# Side-chain changes in a minibinder against CheY

The target is the chemotaxis response regulator CheY from Alteromonadaceae.

Target sequence: MDKLRPILVVDDVEAICTFICTVLQGNGYVHVDTAHDSAEVMSRVCRIDYQLILMDIKLPKVDGLELLSILHDEIPDAKIVMCSADTSEETVNLAYEIGAVGFLEKPVTPMSLLSLMERL

Starting binder: MRVRVFQMKNGELVAPPLGYEDEDEDEDSIEYAKVVDPDGEEYDLDFGDKEIADYFAETIEEKGGKVYEVEADSDDLEEVAEEVAKKVQ

Backbone model:
Amino acid sequence: MDKLRPILVVDDVEAICTFICTVLQGNGYVHVDTAHDSAEVMSRVCRIDYQLILMDIKLPKVDGLELLSILHDEIPDAKIVMCSADTSEETVNLAYEIGAVGFLEKPVTPMSLLSLMERL
Amino acid sequence: MRVRVFQMKNGELVAPPLGYEDEDEDEDSIEYAKVVDPDGEEYDLDFGDKEIADYFAETIEEKGGKVYEVEADSDDLEEVAEEVAKKVQ
Repeated sequence: MDKLRPILVVDDVEAICTFICTVLQGNGYVHVDTAHDSAEVMSRVCRIDYQLILMDIKLPKVDGLELLSILHDEIPDAKIVMCSADTSEETVNLAYEIGAVGFLEKPVTPMSLLSLMERL
Repeated sequence: MRVRVFQMKNGELVAPPLGYEDEDEDEDSIEYAKVVDPDGEEYDLDFGDKEIADYFAETIEEKGGKVYEVEADSDDLEEVAEEVAKKVQ
């Protein structure tokens, strides 16, 4: 991934957002924003062309897979990676079918996150 | 043991990796943050790098709202969260 282009981290847990931001920034990614619900996601993507969105499937009041579908339709140039504790084949396959380009198992680790960034 | 826990704006509880001030300076610091989300789910965040863990702890301290010091028989964050909930009422 390009270290100068913006990344959006979406999780309702502030500590998880801070953790991911901290790992990315410690590895040279200079522009990492956070969002905690679908309203914040929509506000962010209206203003910034994100290269990558890391998004939790479990969000308040909305299914993250449903939000994935909306974003895939609205901003097809952005890469979207789903994060989830549920790694069932059904859930993973559905995420890719909708348009995700990657899938991270929670808990996210520096190794799993940075390996993903290398592959994208 | 004495555990420092930060209550974030959304109600989540965070024990940053340097929140355990009982450690000898010559020993490795705790490299995990312990988190209880608003739904009660527990997470251990492993940084793998002390500098990244230190930066995270500084960020949590800057962003965290209320700080609680609790006595717990272990570092089980669920037990700590129960004690904090009693004090927050």

Every structure and binding outcome below was predicted by computation, not measured.

## Round 1: E12D and T59S

Our model estimated that E12D and T59S together diminished binding, and the baseline stayed. The binder's Glu12 had rested against target Val13 and Glu14 and hydrogen-bonded to the backbone of Glu14 and Ala15, while its Thr59 touched target Thr18. The variant had no reliable docked position. Aspartate may have been too short to reach that backbone, but serine also lacked threonine's methyl group, so either could have mattered.

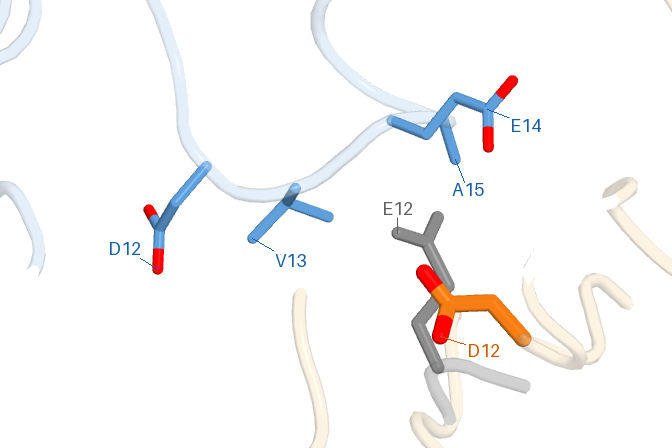
E12D beside target Asp12, Val13, Glu14 and Ala15, with the old side chain gray, the new one orange and target residues blue. These views use one predicted model apiece and draw its polar contacts as dashes; the text goes by what most predictions agree on, which may be fewer bonds.

## Round 2: P16L and D46N

Carrying P16L and D46N, the binder was predicted to attach more firmly, and both changes were kept. Binder position 16, in the second strand, made no lasting contact either way, and position 46, in the fourth, only grazed target Phe19 and Pro110 before and after. The binder's Lys63 gained packing against target Glu14 and Thr18, so the benefit may have been indirect.

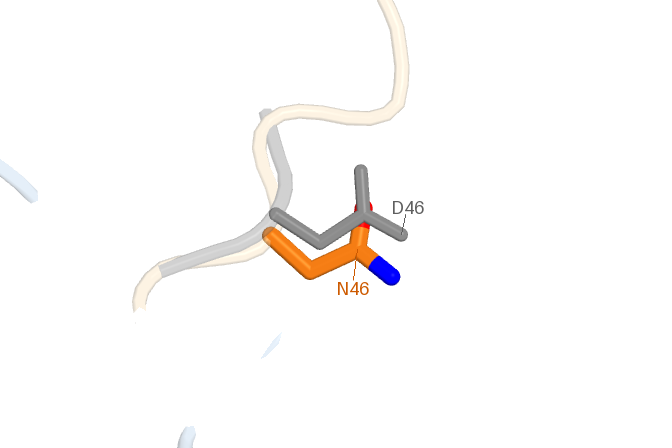
D46N, with no target residue near enough to draw.

## Round 3: E12R and L45F

Grafting E12R and L45F onto the baseline greatly loosened its predicted grip, and the pair was dropped. No credible complex emerged. Arginine could not accept backbone hydrogen bonds as the binder's Glu12 presumably had, and phenylalanine may have crowded the spot where its Leu45 met target Phe19.

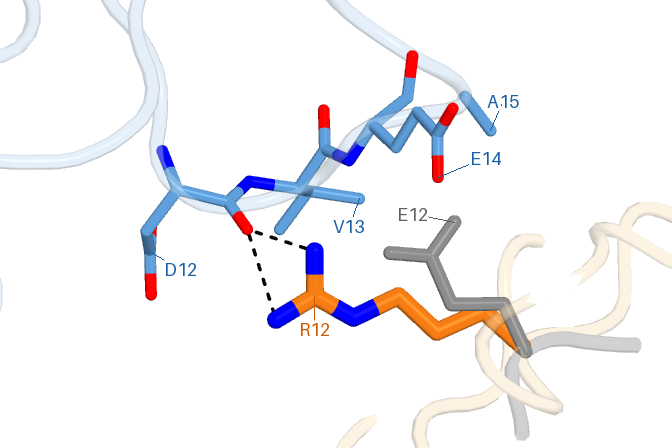
E12R near target Asp12, Val13, Glu14 and Ala15.

## Round 4: Y55L and E82R

The modelled interface after Y55L and E82R was plausibly more stable, and this became the baseline. In the binder's first helix, Tyr55 had leaned on target Thr22, which leucine only brushed. Position 82, in the second helix, stayed out of contact.

Binder Thr59 gained a hydrogen bond to target Thr22, and binder Met8 reached target Ala15. Meanwhile, binder Tyr43, Ile60 and Lys63 lost packing against target Ile16, Thr18 and Glu14, respectively. Removing the ring may have let the helix settle differently, though Y55L was never tested alone.

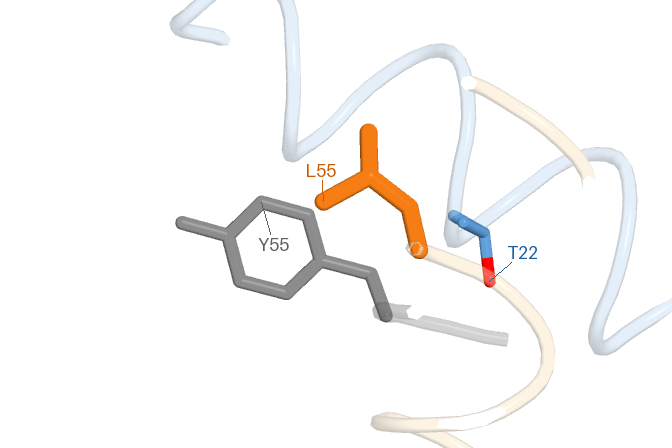
Y55L next to target Thr22.

## Round 5: D28S and V35M

The predicted outcome for D28S and V35M, compared with the baseline, was a loss, so neither was kept. Binder loop position 28 had no lasting contact in either form. In the third strand, Val35 had touched target Ala15, and methionine reached Val13 as well. Binder Ile60 regained target Thr18, but binder Leu45 lost target Ile16. The longer side chain may have disturbed the neighboring packing.

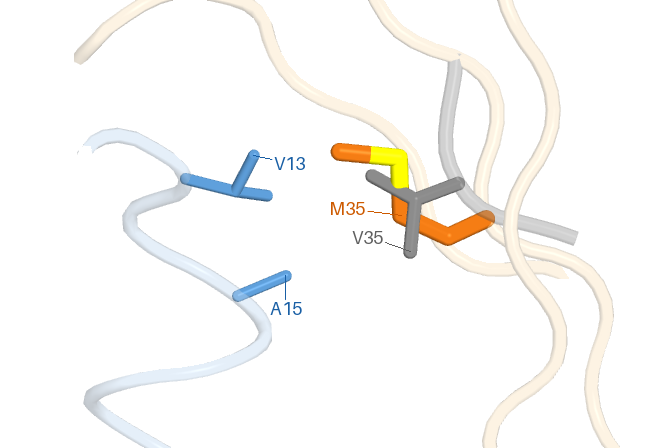
V35M with target Val13 and Ala15.

## Round 6: N10D and L45Y

Our model estimated that N10D and L45Y sharply diminished binding, and the baseline stood. The binder's loop residue Asn10 had skimmed target Glu14, and its Leu45 had nestled against target Ile16 and Phe19. The variant could not be placed with confidence. Aspartate could have repelled Glu14, while tyrosine, like phenylalanine earlier, may have been too bulky for Leu45's hydrophobic niche.

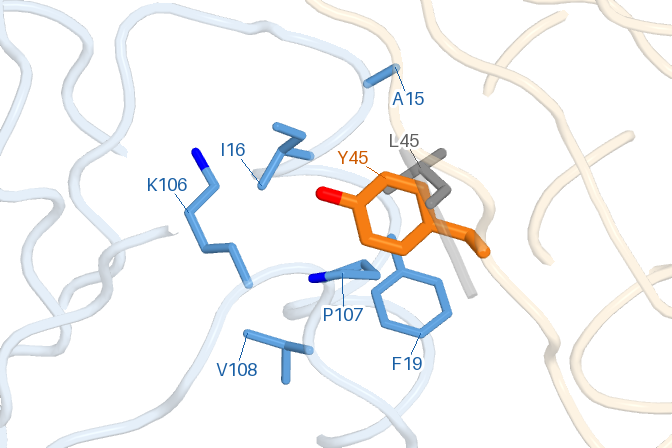
L45Y among target Ala15, Ile16, Phe19, Lys106, Pro107 and Val108.

## Round 7: V14A and L55M

Carrying V14A and L55M, the binder was expected to attach about as firmly as before, so the baseline remained. Trimming the binder's Val14 removed a faint contact with target Ala15, while Met55 sat against target Thr22 more fully than leucine had. Binder Leu45 picked up target Ala15, and binder Met8 lost target Glu14. These shifts may have cancelled out.

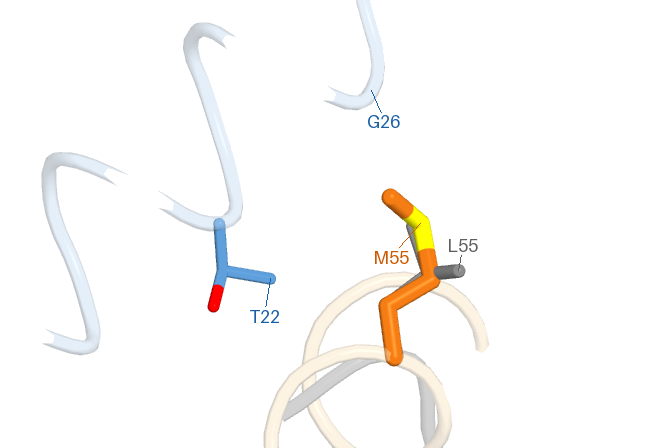
L55M alongside target Thr22 and Gly26.

## Round 8: M8L, Y43H and I52W

Grafting M8L, Y43H and I52W onto the baseline improved its predicted grip, and all three were carried forward. The binder's Leu8, in the first strand, kept methionine's contacts with target Glu14 and Ala15, and its His43, in the fourth, kept tyrosine's with target Val13.

The visible difference lay in the binder's first helix. Ile52 had been touching target Pro110, whereas tryptophan spread across Thr22, Val23 and Pro110. A broad ring suited this largely nonpolar patch and was the likeliest contributor, although it was not tested separately.

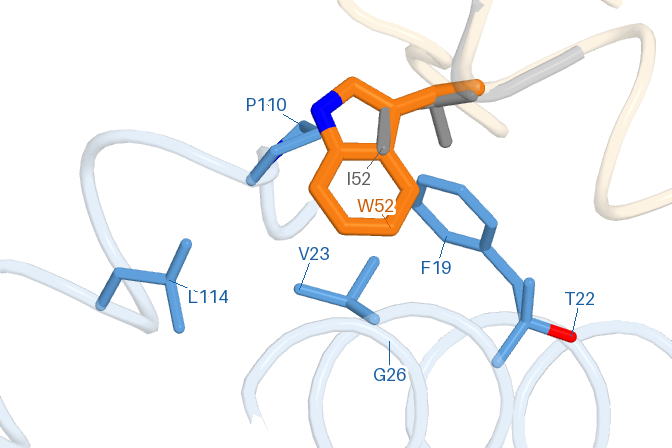
I52W amid target Phe19, Thr22, Val23, Gly26, Pro110 and Leu114.

## Round 9: D44E and F56E

The modelled interface after D44E and F56E was plausibly far less stable, and both were discarded. The binder's Asp44 had lain against target Pro107, and its Phe56, in the first helix, against target Thr18 and Phe19. No dependable binding arrangement remained. Putting a charge where a ring had covered hydrophobic surface probably cost more than lengthening the acid at 44.

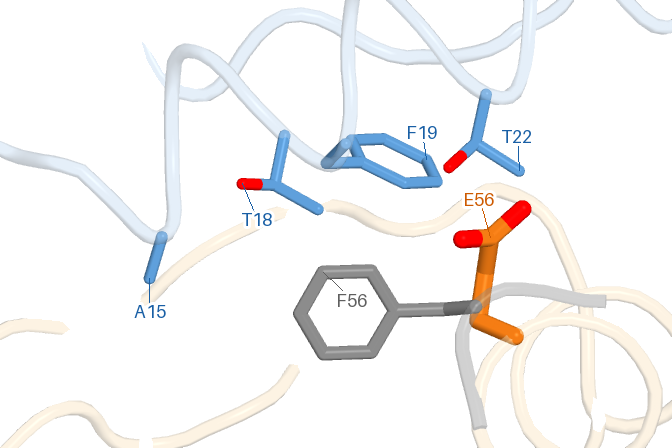
F56E overlaid on the earlier design's pose, with target Ala15, Thr18, Phe19 and Thr22.

## Round 10: L8R and F56Y

The computed outcome for L8R and F56Y, relative to the baseline, was a large loss, and neither was kept. The model could not settle on a complex. Arginine replaced the binder's compact Leu8 against target Glu14 and Ala15, and the nearby acid evidently did not rescue the pair. Tyrosine added only a hydroxyl to the binder's Phe56, but there may have been no room or bonding partner for it beside target Thr18 and Phe19.

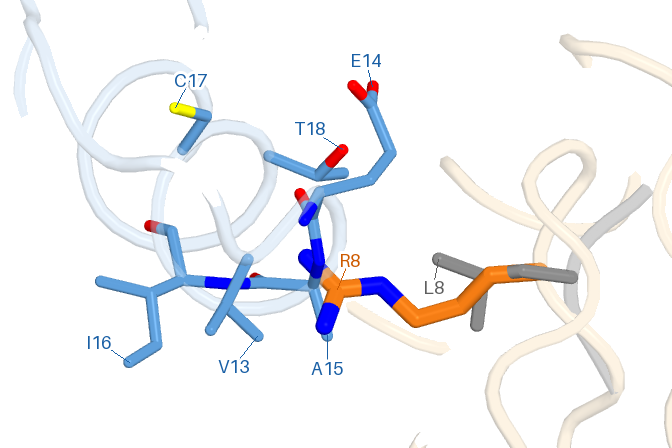
L8R superimposed on the earlier design's pose, near target Val13, Glu14, Ala15, Ile16, Cys17 and Thr18.

## Round 11: L55M and F56Q

Our model estimated that L55M and F56Q greatly diminished binding, so the baseline held. The binder's Leu55 had been resting on target Thr22, and its Phe56 on target Thr18 and Phe19, but the variant's placement was uncertain. Since L55M had appeared tolerable in round 7, suspicion fell on glutamine, an uncharged but polar substitute for the ring.

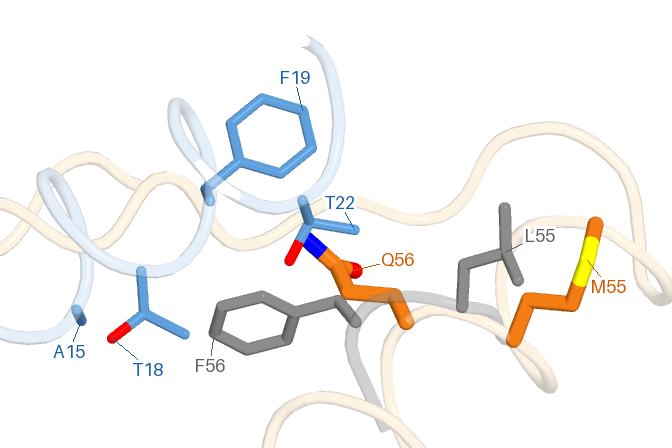
L55M and F56Q laid onto the earlier design's pose, with target Ala15, Thr18, Phe19 and Thr22.

## Round 12: V14A and F56L

Carrying V14A and F56L, the binder was predicted to attach much less firmly, and the pair was set aside. Binder Ala14 again lost the light touch on target Ala15, but binder Leu56 still met target Thr18 and Phe19. Binder Asn10, His43 and Leu45 even gained packing on target Glu14, Ile16 and Ala15, respectively.

The contacts alone did not explain the result. V14A had seemed tolerable in round 7, so leucine probably filled the space less well than phenylalanine's flat ring.

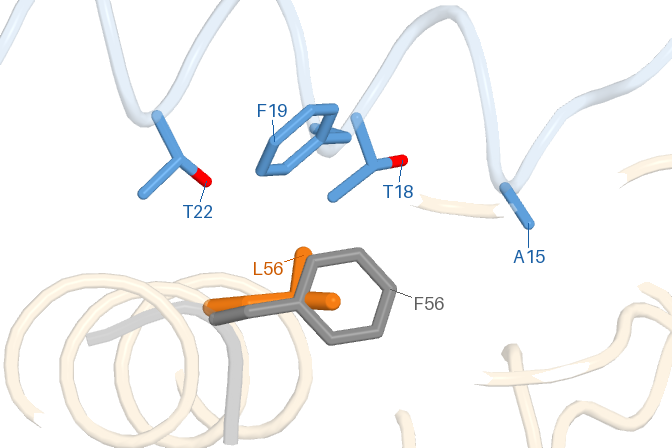
F56L facing target Ala15, Thr18, Phe19 and Thr22.

## Round 13: H43Y and N46D

Grafting H43Y and N46D onto the baseline left its predicted grip about the same, and it was not replaced. Both changes restored the binder's starting residues. Position 43 still touched target Val13, and position 46 still touched target Pro107 and Thr109, while binder Leu45 traded target Ile16 for Ala15. This suggested that neither His43 nor Asn46 was essential to the earlier gains.

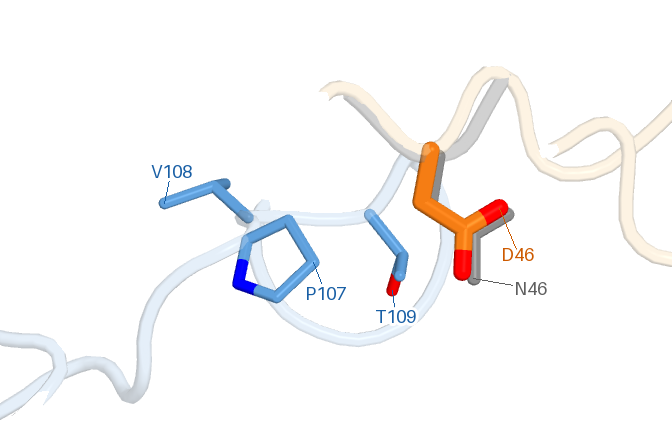
N46D by target Pro107, Val108 and Thr109.

## Round 14: N10K and H43F

The modelled interface after N10K and H43F was plausibly less stable, so both were dropped. The binder's Lys10 packed against target Glu14, which asparagine had only skimmed, and its Phe43 kept the contact with target Val13. These contacts gave no clear reason for the loss. Histidine and tyrosine both offered a polar group that phenylalanine lacked, but lysine could equally have been responsible.

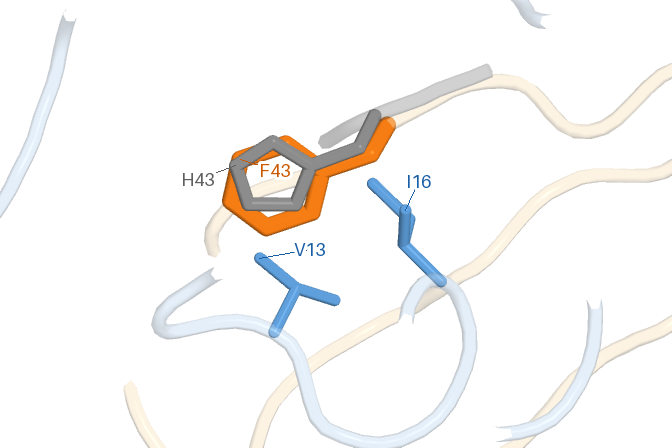
H43F close to target Val13 and Ile16.

## Round 15: L13V and G19A

The predicted outcome for L13V and G19A, against the baseline, was a gain, and both were adopted. Neither binder position held a lasting target contact before or after. However, binder Leu45 added target Ala15, and binder Trp52 added target Phe19. Valine's preference for strands at 13, or alanine's stiffening of the loop at 19, might have steadied the binding face.

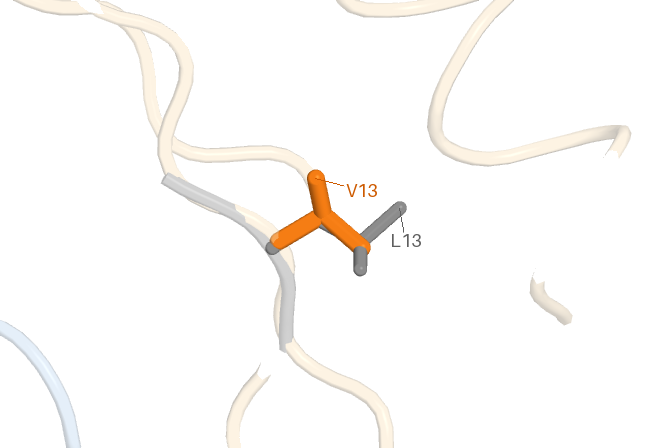
L13V, with no target residue within drawing distance.

## Round 16: E27P and V80A

Our model estimated that E27P and V80A did not appreciably change binding, and the baseline was retained. Binder position 27, in a loop, and position 80, in the second helix, stayed clear of the target in both versions, consistent with the neutral result.

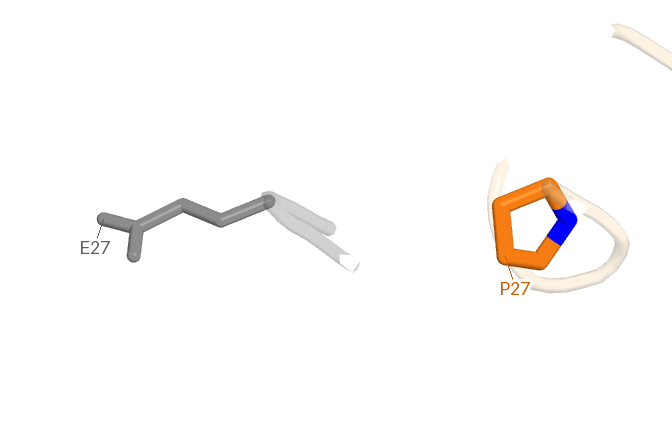
E27P, with the old binder laid onto the new pose and no target residue close enough to show.

## The best design

The best design came from round 15 and carried M8L, L13V, P16L, G19A, Y43H, D46N, I52W, Y55L and E82R. Its interface was modelled with confidence, and it was predicted to bind far better than the starting binder.

Final binder: MRVRVFQLKNGEVVALPLAYEDEDEDEDSIEYAKVVDPDGEEHDLNFGDKEWADLFAETIEEKGGKVYEVEADSDDLEEVAREVAKKVQ

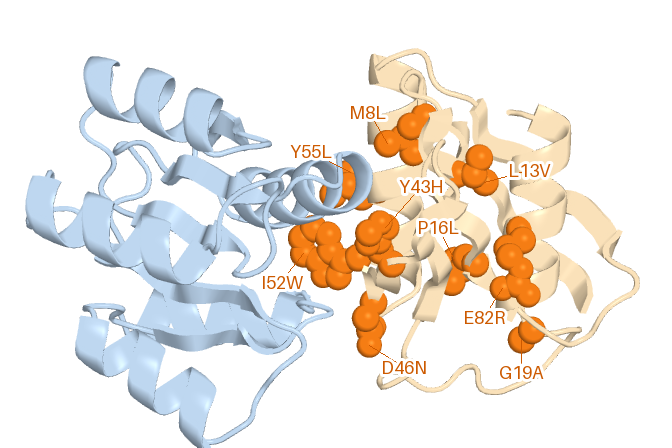
The final complex, with the target pale blue, the binder pale orange and side chains that differ from the start as orange spheres.

## What this target wants from a binder

The predictions favored close nonpolar packing around target Phe19, supplied by binder Leu45, Phe47, Trp52 and Phe56. Position 56 looked the strictest, since variants with glutamate, glutamine, tyrosine or leucine there all fared far worse. Leucine was preferred to aromatic rings at 45, while 52 accommodated a large ring reaching target Thr22, Val23 and Pro110.

Around target Val13, Glu14 and Ala15, the models favored binder Glu12 for its backbone hydrogen bonds, with modest hydrophobic residues at 8 and 35. Binder Thr59 provided packing on target Thr18 and a hydrogen bond to Thr22, beside leucine or methionine at 55. Histidine or tyrosine served at binder position 43, and asparagine or aspartate at 46.

The predictions argued against shortening Glu12, enlarging Leu45 or replacing Phe56, and no variant with a new positive charge at binder position 8, 10 or 12 helped, despite the nearby target Glu14. Because changes always came in groups, these preferences remained inferences.